Shaping a minibinder against EthR

The target was EthR, a helix-turn-helix transcriptional regulator. Its site was a mostly helical surface where aromatic and aliphatic side chains lay among charged ones.

Target sequence: MTNAYDEKIDNIRADSELARKLVPNKFKFTSQQGRARRQKLLAAAKSLSADRPISEITLADVCEEAGIPRASAYHFFPNVDAVFLALRYLNSTEIFKTLATVSAADTQGWQAYITNYIYTYVDVLRDDNTVARLVYETNTPAFENNEFGSEANEQASRLLYDQLAAYYQMPDFADIQCPLKVVYGIINGVFTLAYRAQQTISDVYREEAIKAAIAYLSLYLPVELARKPQ

The starting minibinder had 77 residues and two helices: MSPREILFRMFQSFMGLLERLEDRLEALKESGDDDDDDDDEKIEQLEQEIQLVYAVLEVLFDEILDDDDDDDDDDDD

Structure prediction before any mutation:
Amino acid sequence: MTNAYDEKIDNIRADSELARKLVPNKFKFTSQQGRARRQKLLAAAKSLSADRPISEITLADVCEEAGIPRASAYHFFPNVDAVFLALRYLNSTEIFKTLATVSAADTQGWQAYITNYIYTYVDVLRDDNTVARLVYETNTPAFENNEFGSEANEQASRLLYDQLAAYYQMPDFADIQCPLKVVYGIINGVFTLAYRAQQTISDVYREEAIKAAIAYLSLYLPVELARKPQ
Amino acid sequence: MSPREILFRMFQSFMGLLERLEDRLEALKESGDDDDDDDDEKIEQLEQEIQLVYAVLEVLFDEILDDDDDDDDDDDD
Repeated sequence: MTNAYDEKIDNIRADSELARKLVPNKFKFTSQQGRARRQKLLAAAKSLSADRPISEITLADVCEEAGIPRASAYHFFPNVDAVFLALRYLNSTEIFKTLATVSAADTQGWQAYITNYIYTYVDVLRDDNTVARLVYETNTPAFENNEFGSEANEQASRLLYDQLAAYYQMPDFADIQCPLKVVYGIINGVFTLAYRAQQTISDVYREEAIKAAIAYLSLYLPVELARKPQ
Repeated sequence: MSPREILFRMFQSFMGLLERLEDRLEALKESGDDDDDDDDEKIEQLEQEIQLVYAVLEVLFDEILDDDDDDDDDDDD
């Protein structure tokens, strides 16, 4: 007997070719009850990280806050690092959703767009200390292997390209995606430095990130990019 | 890129990572030398990484399901 949860999954798969590729038949999905418990563990971990460093939070702390036995939590997360890694990438999708709202339509050139992009990113980080912690306190070798870090960089560079290409005639040279990945790395490096020094992104480091990003991209983009016809 | 597409692309990215890690694990197990302790450590690390990727995928899929249910709540305010 197919339940409503299974029908919802099948409906998502039927929506588009992209959705069918995203949710392959062999991926094992937990029950609705399992989903609810996983979400309680994530909410508890996020709540605990609002007031203290992620390194000080144990799986036992998360379970106590969530009201879930530790033995039950191991069905969903092998350790507390997995909890915060999952939160890191969920957090990244929310950040990218917000950055996708930054419009190039009302800017005076791609440099102004990059400036607005970075201002918006800093505003997101400042608005919720938990968001900044999930980005910058999960940058240890235990969390940040090449494979996991590469996925976030790919999404960031694709978003940045799509936003620029929506309004500008982008240069037709090989592998424009590489400089866009590098500029994300430059921004992240500046903000990692700022976070380590001050536990926040100050206006000084925000401005340094803007300068560095524009200077680097100026090696690849002309001062004036032609706009696409409206 | 739409908010829904951002989420789906992140999920797809981690599905691809899972496949690459599983392929790497299988290859290492087939070519491993029985007297090489370094291969055993690499296998254990890959198995742990696969578990972490599964946990991330389940969280991202939960969000896909929530986004499908909760789109209307953002329009009320």

All structures and binding effects were computed, not measured. Each variant was built on and compared with the baseline, the best design up to that point. Mutated residues always belong to the binder, and the partners they touch to EthR.

The first variant was R9->T/E58->Q. On helix 1, R9 sat near the like charge of EthR R158; on helix 2, E58 touched F27 and formed a salt bridge with R38. The pair was predicted to boost binding and became the baseline. T9 rested against target Q155, which also hydrogen-bonded to the backbone of binder I6, while Q58 kept both neighbors without the bridge. Relief of charge repulsion may have outweighed that loss, though neither mutation was tested alone.

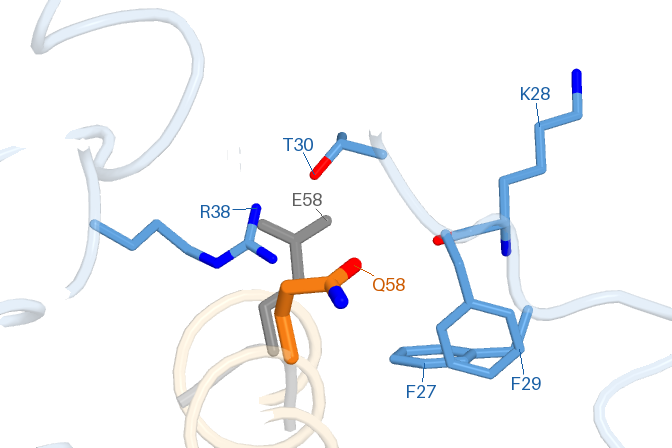
E58->Q, with the old side chain gray, the new one orange, and target residues including F27 and R38 blue. In every panel, a dashed line is a polar contact in that particular model; the discussion ignores those that don't recur across predictions.

In F11->Y/D66->Q, the helix 1 phenylalanine had no stable partner, while D66 on helix 2 paired with EthR R35 and hydrogen-bonded to Q39. Predicted binding was essentially unchanged, and the baseline stayed. Y11 only grazed target F27, and Q66 only grazed Q39, suggesting that the aspartate's polar contacts were dispensable here.

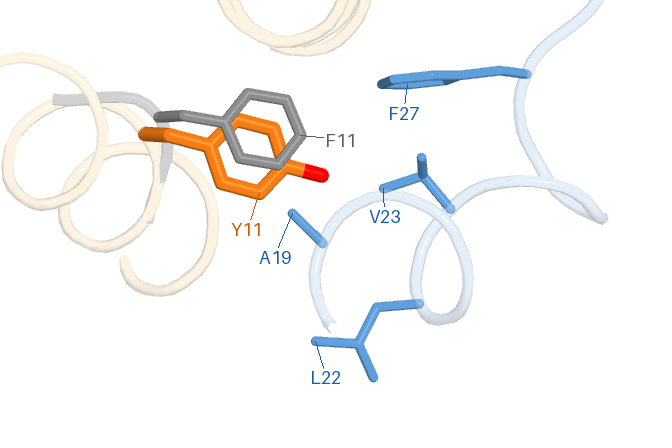
F11->Y with target A19, L22, V23 and F27.

F14->Y/L17->M altered two helix 1 residues that both touched EthR F148 and E151, with F14 also reaching Y89 and L17 reaching E147. The variant was predicted to diminish binding sharply and was dropped. Y14 kept the same partners, but M17 lost E151, binder R20 lost its bridge to E151, and binder M10 left F96. The added hydroxyl may have been costly to bury, or the flexible methionine may have packed less well.

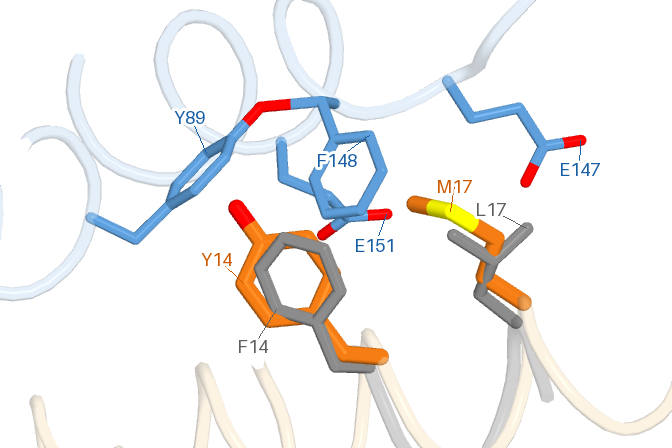
F14->Y/L17->M with target Y89, E147, F148 and E151.

Next came E22->R/D62->H/E63->R. E22 on helix 1 brushed EthR K26. On helix 2, D62 lay against R35 and bridged to R38, while E63 touched L90 near the like-charged E94. Predicted binding diminished, so the baseline stood. The binder shifted: R22 had no stable partner, H62 touched target T30 and R35, and R63 stayed on L90. Losing the R38 bridge plausibly cost more than removing the repulsion gained.

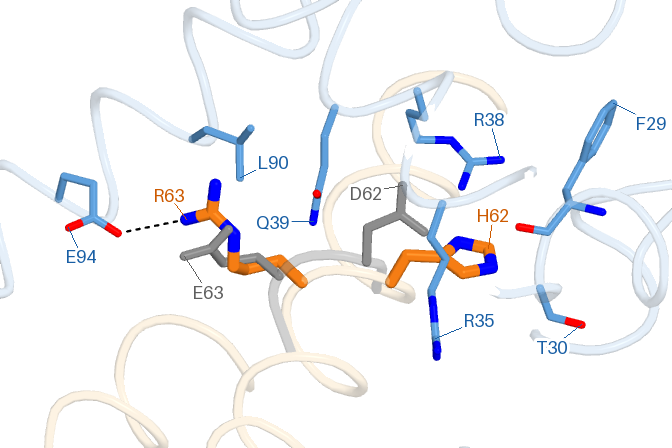
D62->H/E63->R with target residues including R35, R38, L90 and E94.

Q12->Y/D69->E changed one residue on each helix, neither in consistent contact with EthR. The prediction hardly moved, and neither mutation was kept. Y12 reached target I12, apparently to little effect, and E69 remained free.

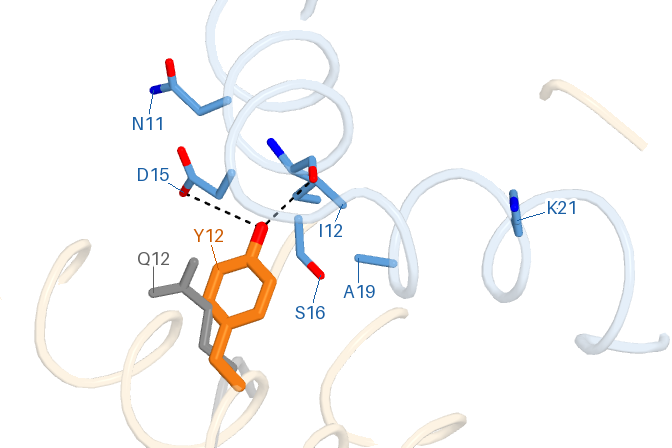
Q12->Y with target residues including I12, D15 and S16.

In I6->W/E22->G/A55->W, I6 on helix 1 had nestled against EthR T93, F96 and K97, with its backbone bonded to Q155. E22 had skimmed K26, and A55 on helix 2 had touched F77. Binding was predicted to diminish greatly, and the variant was discarded. W6 reached target L159 and W55 spread across R38, L42, F76, F77 and A86, but binder M10 lost Y89, T93 and F96. The bulky rings probably displaced existing packing, and glycine may also have weakened the helix.

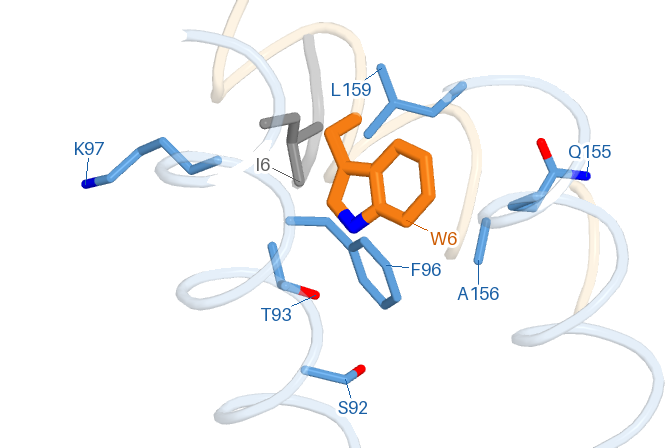
I6->W with target residues including T93, F96, Q155 and L159.

M10->E/Q12->K/L52->Q replaced the uncontacted Q12 and two hydrophobic residues: M10 on helix 1, against EthR Y89, T93, F96 and Q155, and L52 on helix 2, against A82, L85 and F148. The combination was predicted to diminish binding and was set aside. E10 hydrogen-bonded to target T93 and Q52 to N79, but their contacts with F96, L85 and F148 vanished. The new hydrogen bonds likely could not repay the lost hydrophobic burial.

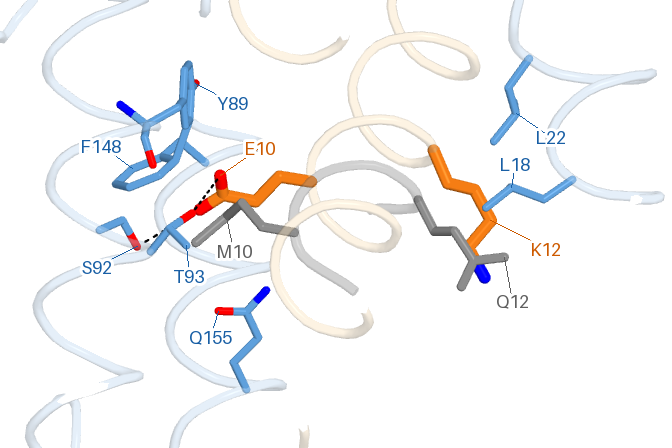
M10->E/Q12->K with target residues including L22, Y89, T93 and Q155.

For E22->L/A55->S/I64->K, the original contacts were sparse: E22 brushed EthR K26, A55 touched F77, and I64 on helix 2 had no regular partner. Computed binding diminished, leaving the baseline in place. In a shifted pose, L22 met target R13, S55 hydrogen-bonded to the F76 backbone, and K64 stayed free. Binder Y54 and L57 both left target F27, so the rearrangement may have traded away useful packing.

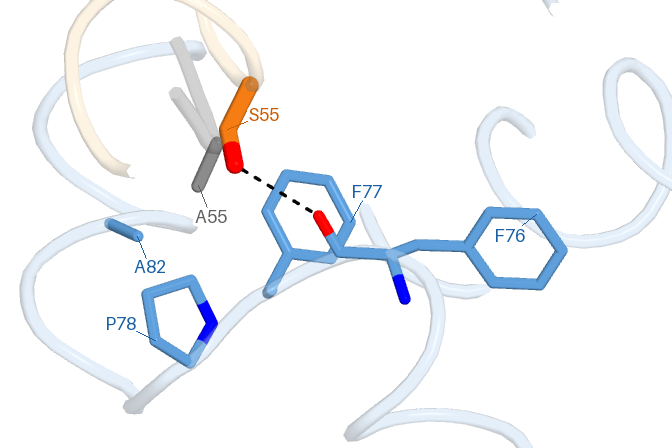
A55->S with target F76, F77, P78 and A82.

R24->I/L60->R/E63->Y involved both helices. R24 on helix 1 had bridged to EthR E147, while on helix 2 L60 lightly touched L90 and E63 rested on it. This variant was predicted to diminish binding severely and was not kept. I24 had no partner, R60 lay on target Y89, and Y63 remained on L90. The binder moved, loosening the start of helix 1. The lost bridge and a charge placed beside hydrophobic residues were both plausible causes.

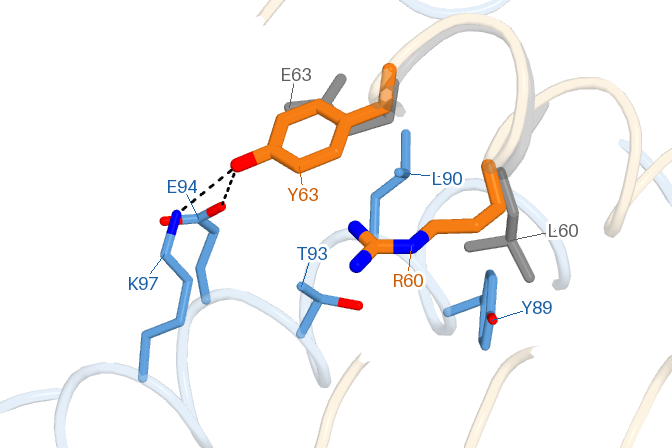
L60->R/E63->Y with target Y89, L90, T93, E94 and K97.

In L7->V/S13->G/L65->E, the helix 1 residues L7 and S13 had touched EthR T93 and E151 respectively, and L65 on helix 2 had touched Y5. A boost in binding was predicted, and all three joined the baseline. V7 and G13 made only glancing contacts, E65 lay against target R35, and binder E63 gained a salt bridge to K97. Smaller side chains may have let the helices settle, and glutamate may have suited the basic surroundings of R35.

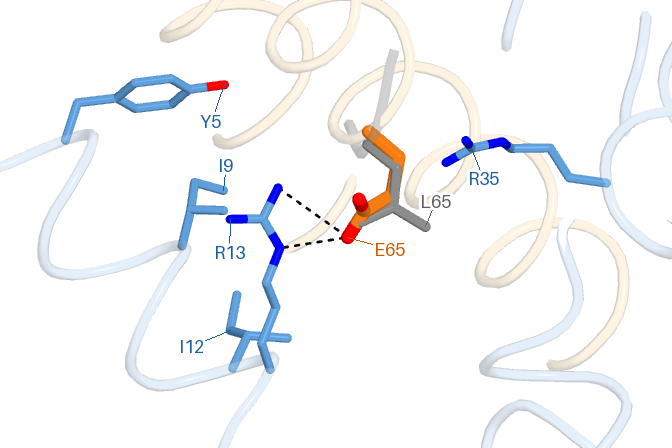
L65->E with target Y5, I9, I12, R13 and R35.

I6->Y/G13->E/L18->Q lay entirely on helix 1, where I6 touched EthR T93, F96 and K97, G13 grazed E151, and L18 was free. Predicted binding diminished steeply, and the baseline held. Y6 hydrogen-bonded to target S92, but binder M10 lost F96, as it had alongside W6. E13 sat against the negative E151. Crowding and charge repulsion could each have contributed.

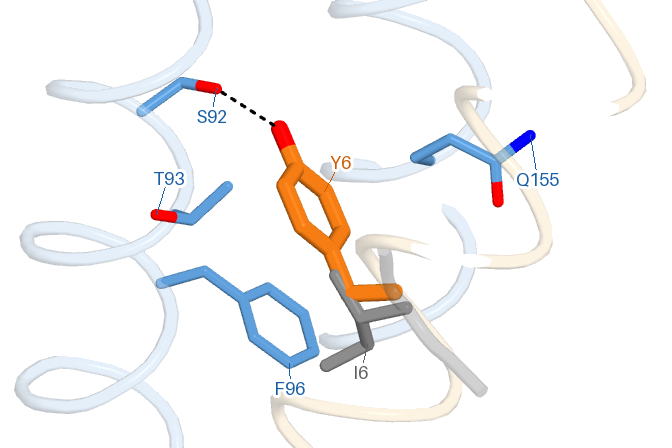
I6->Y, with the old binder overlaid on the new pose, beside target S92, T93, F96 and Q155.

L52->I/Y54->F/D62->Y lay on helix 2. L52 contacted EthR A82, L85 and F148, Y54 now had no stable partner, and D62 touched R35 and bridged to R38. The set was predicted to diminish binding and was dropped. I52 lost target L85, F54 found L22, and Y62 touched both arginines without a bridge. As with Q52 and H62, the missing L85 contact and charge pair were likely reasons.

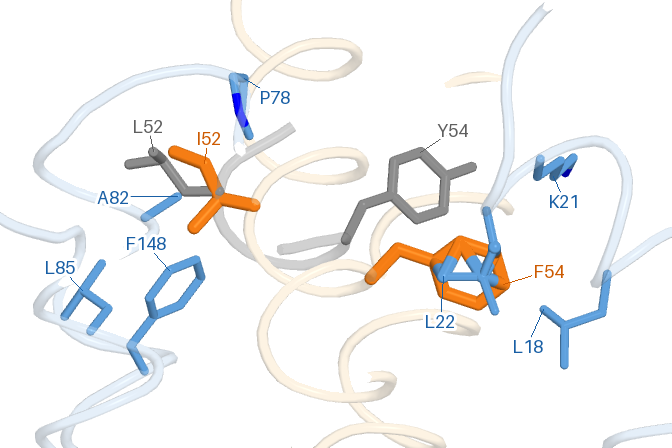
L52->I/Y54->F with target residues including L22, A82, L85 and F148.

M10->F/D38->E replaced the methionine against EthR T93, F96 and Q155, and a helix 2 aspartate outside the interface. Binding was predicted to stay level, so the baseline remained. F10 kept those partners and added A152 and L159, while E38 stayed free. Position 10 seemed to accept a larger hydrophobic group without benefiting from it.

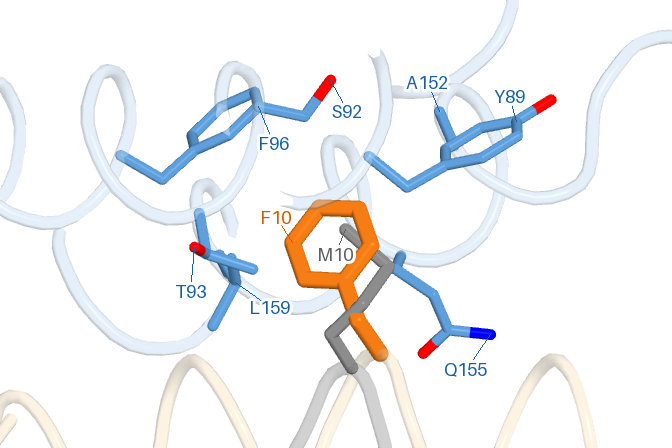
M10->F with target residues including T93, F96, A152, Q155 and L159.

In E5->Q/I6->L/L57->I, neither E5 on helix 1 nor L57 on helix 2 had a lasting contact, while I6 touched EthR T93, F96 and K97. Modelled binding diminished, and the mutations were left behind. Q5 stayed free and I57 reached target F27, but L6 lost T93 and binder E63 lost its K97 bridge. Isoleucine's particular shape may have mattered at position 6.

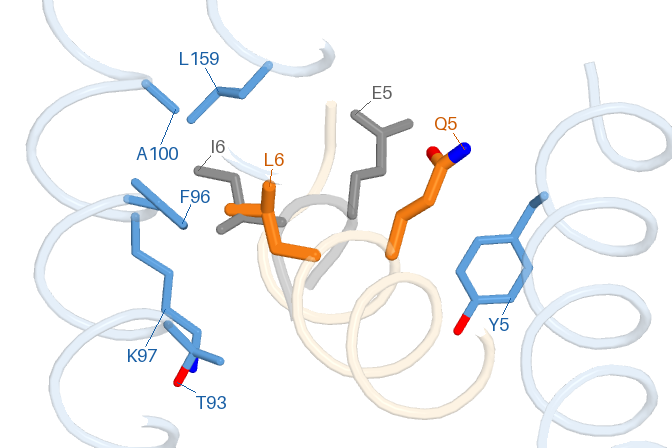
E5->Q/I6->L with target residues including T93, F96 and K97.

F14->M/E49->N exchanged the ring lying against EthR Y89, F148 and E151, and a helix 2 glutamate that skimmed F148. No appreciable change in binding was predicted, and the baseline was retained. M14 held target Y89 and F148, while N49 touched F148 and hydrogen-bonded to N145. A nonpolar chain may have sufficed at position 14, unless N49 masked a loss.

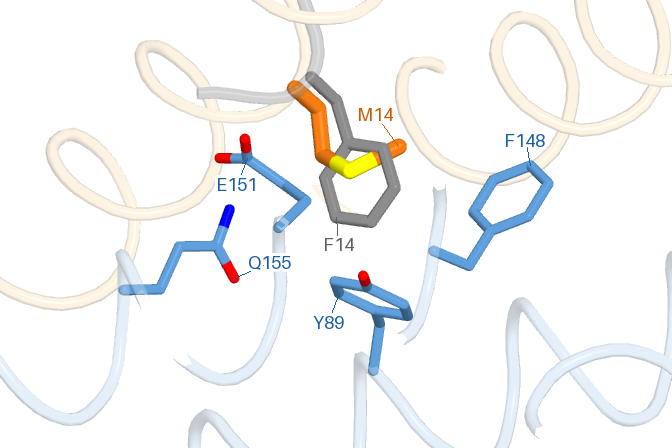
F14->M with target Y89, F148, E151 and Q155.

The best design overall carried L7->V/R9->T/S13->G/E58->Q/L65->E. Its interface was modelled with confidence, and it was predicted to bind better than the start.

Final sequence: MSPREIVFTMFQGFMGLLERLEDRLEALKESGDDDDDDDDEKIEQLEQEIQLVYAVLQVLFDEIEDDDDDDDDDDDD

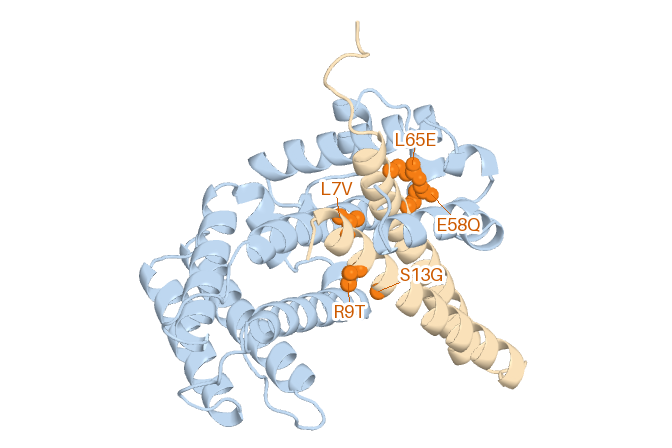
The final complex, with EthR pale blue, the binder pale orange, and side chains that differ from the start as orange spheres.

Because mutations came in groups, preferences at single positions remained inferences. The predictions favored a closely fitted hydrophobic center. On binder helix 1, this meant isoleucine at 6 and methionine or phenylalanine at 10 against EthR T93 and F96, with phenylalanine or methionine at 14 and leucine at 17 against F148. On helix 2, it meant leucine at 52 reaching target L85 and a small alanine at 55 against F77, alongside the unmutated V56 and V59.

Around that center, the predictions favored complementary charges: binder R20 and R24 facing target E151 and E147, and acidic residues at 62, 63 and 65 facing R38, K97 and R35. Small or neutral residues suited binder positions 7, 9 and 13. They disfavored large rings at 6 or 55, polar replacements at 10 or 52, tyrosine at 14 together with methionine at 17, arginine at 60, and like charges beside target E151 or R158.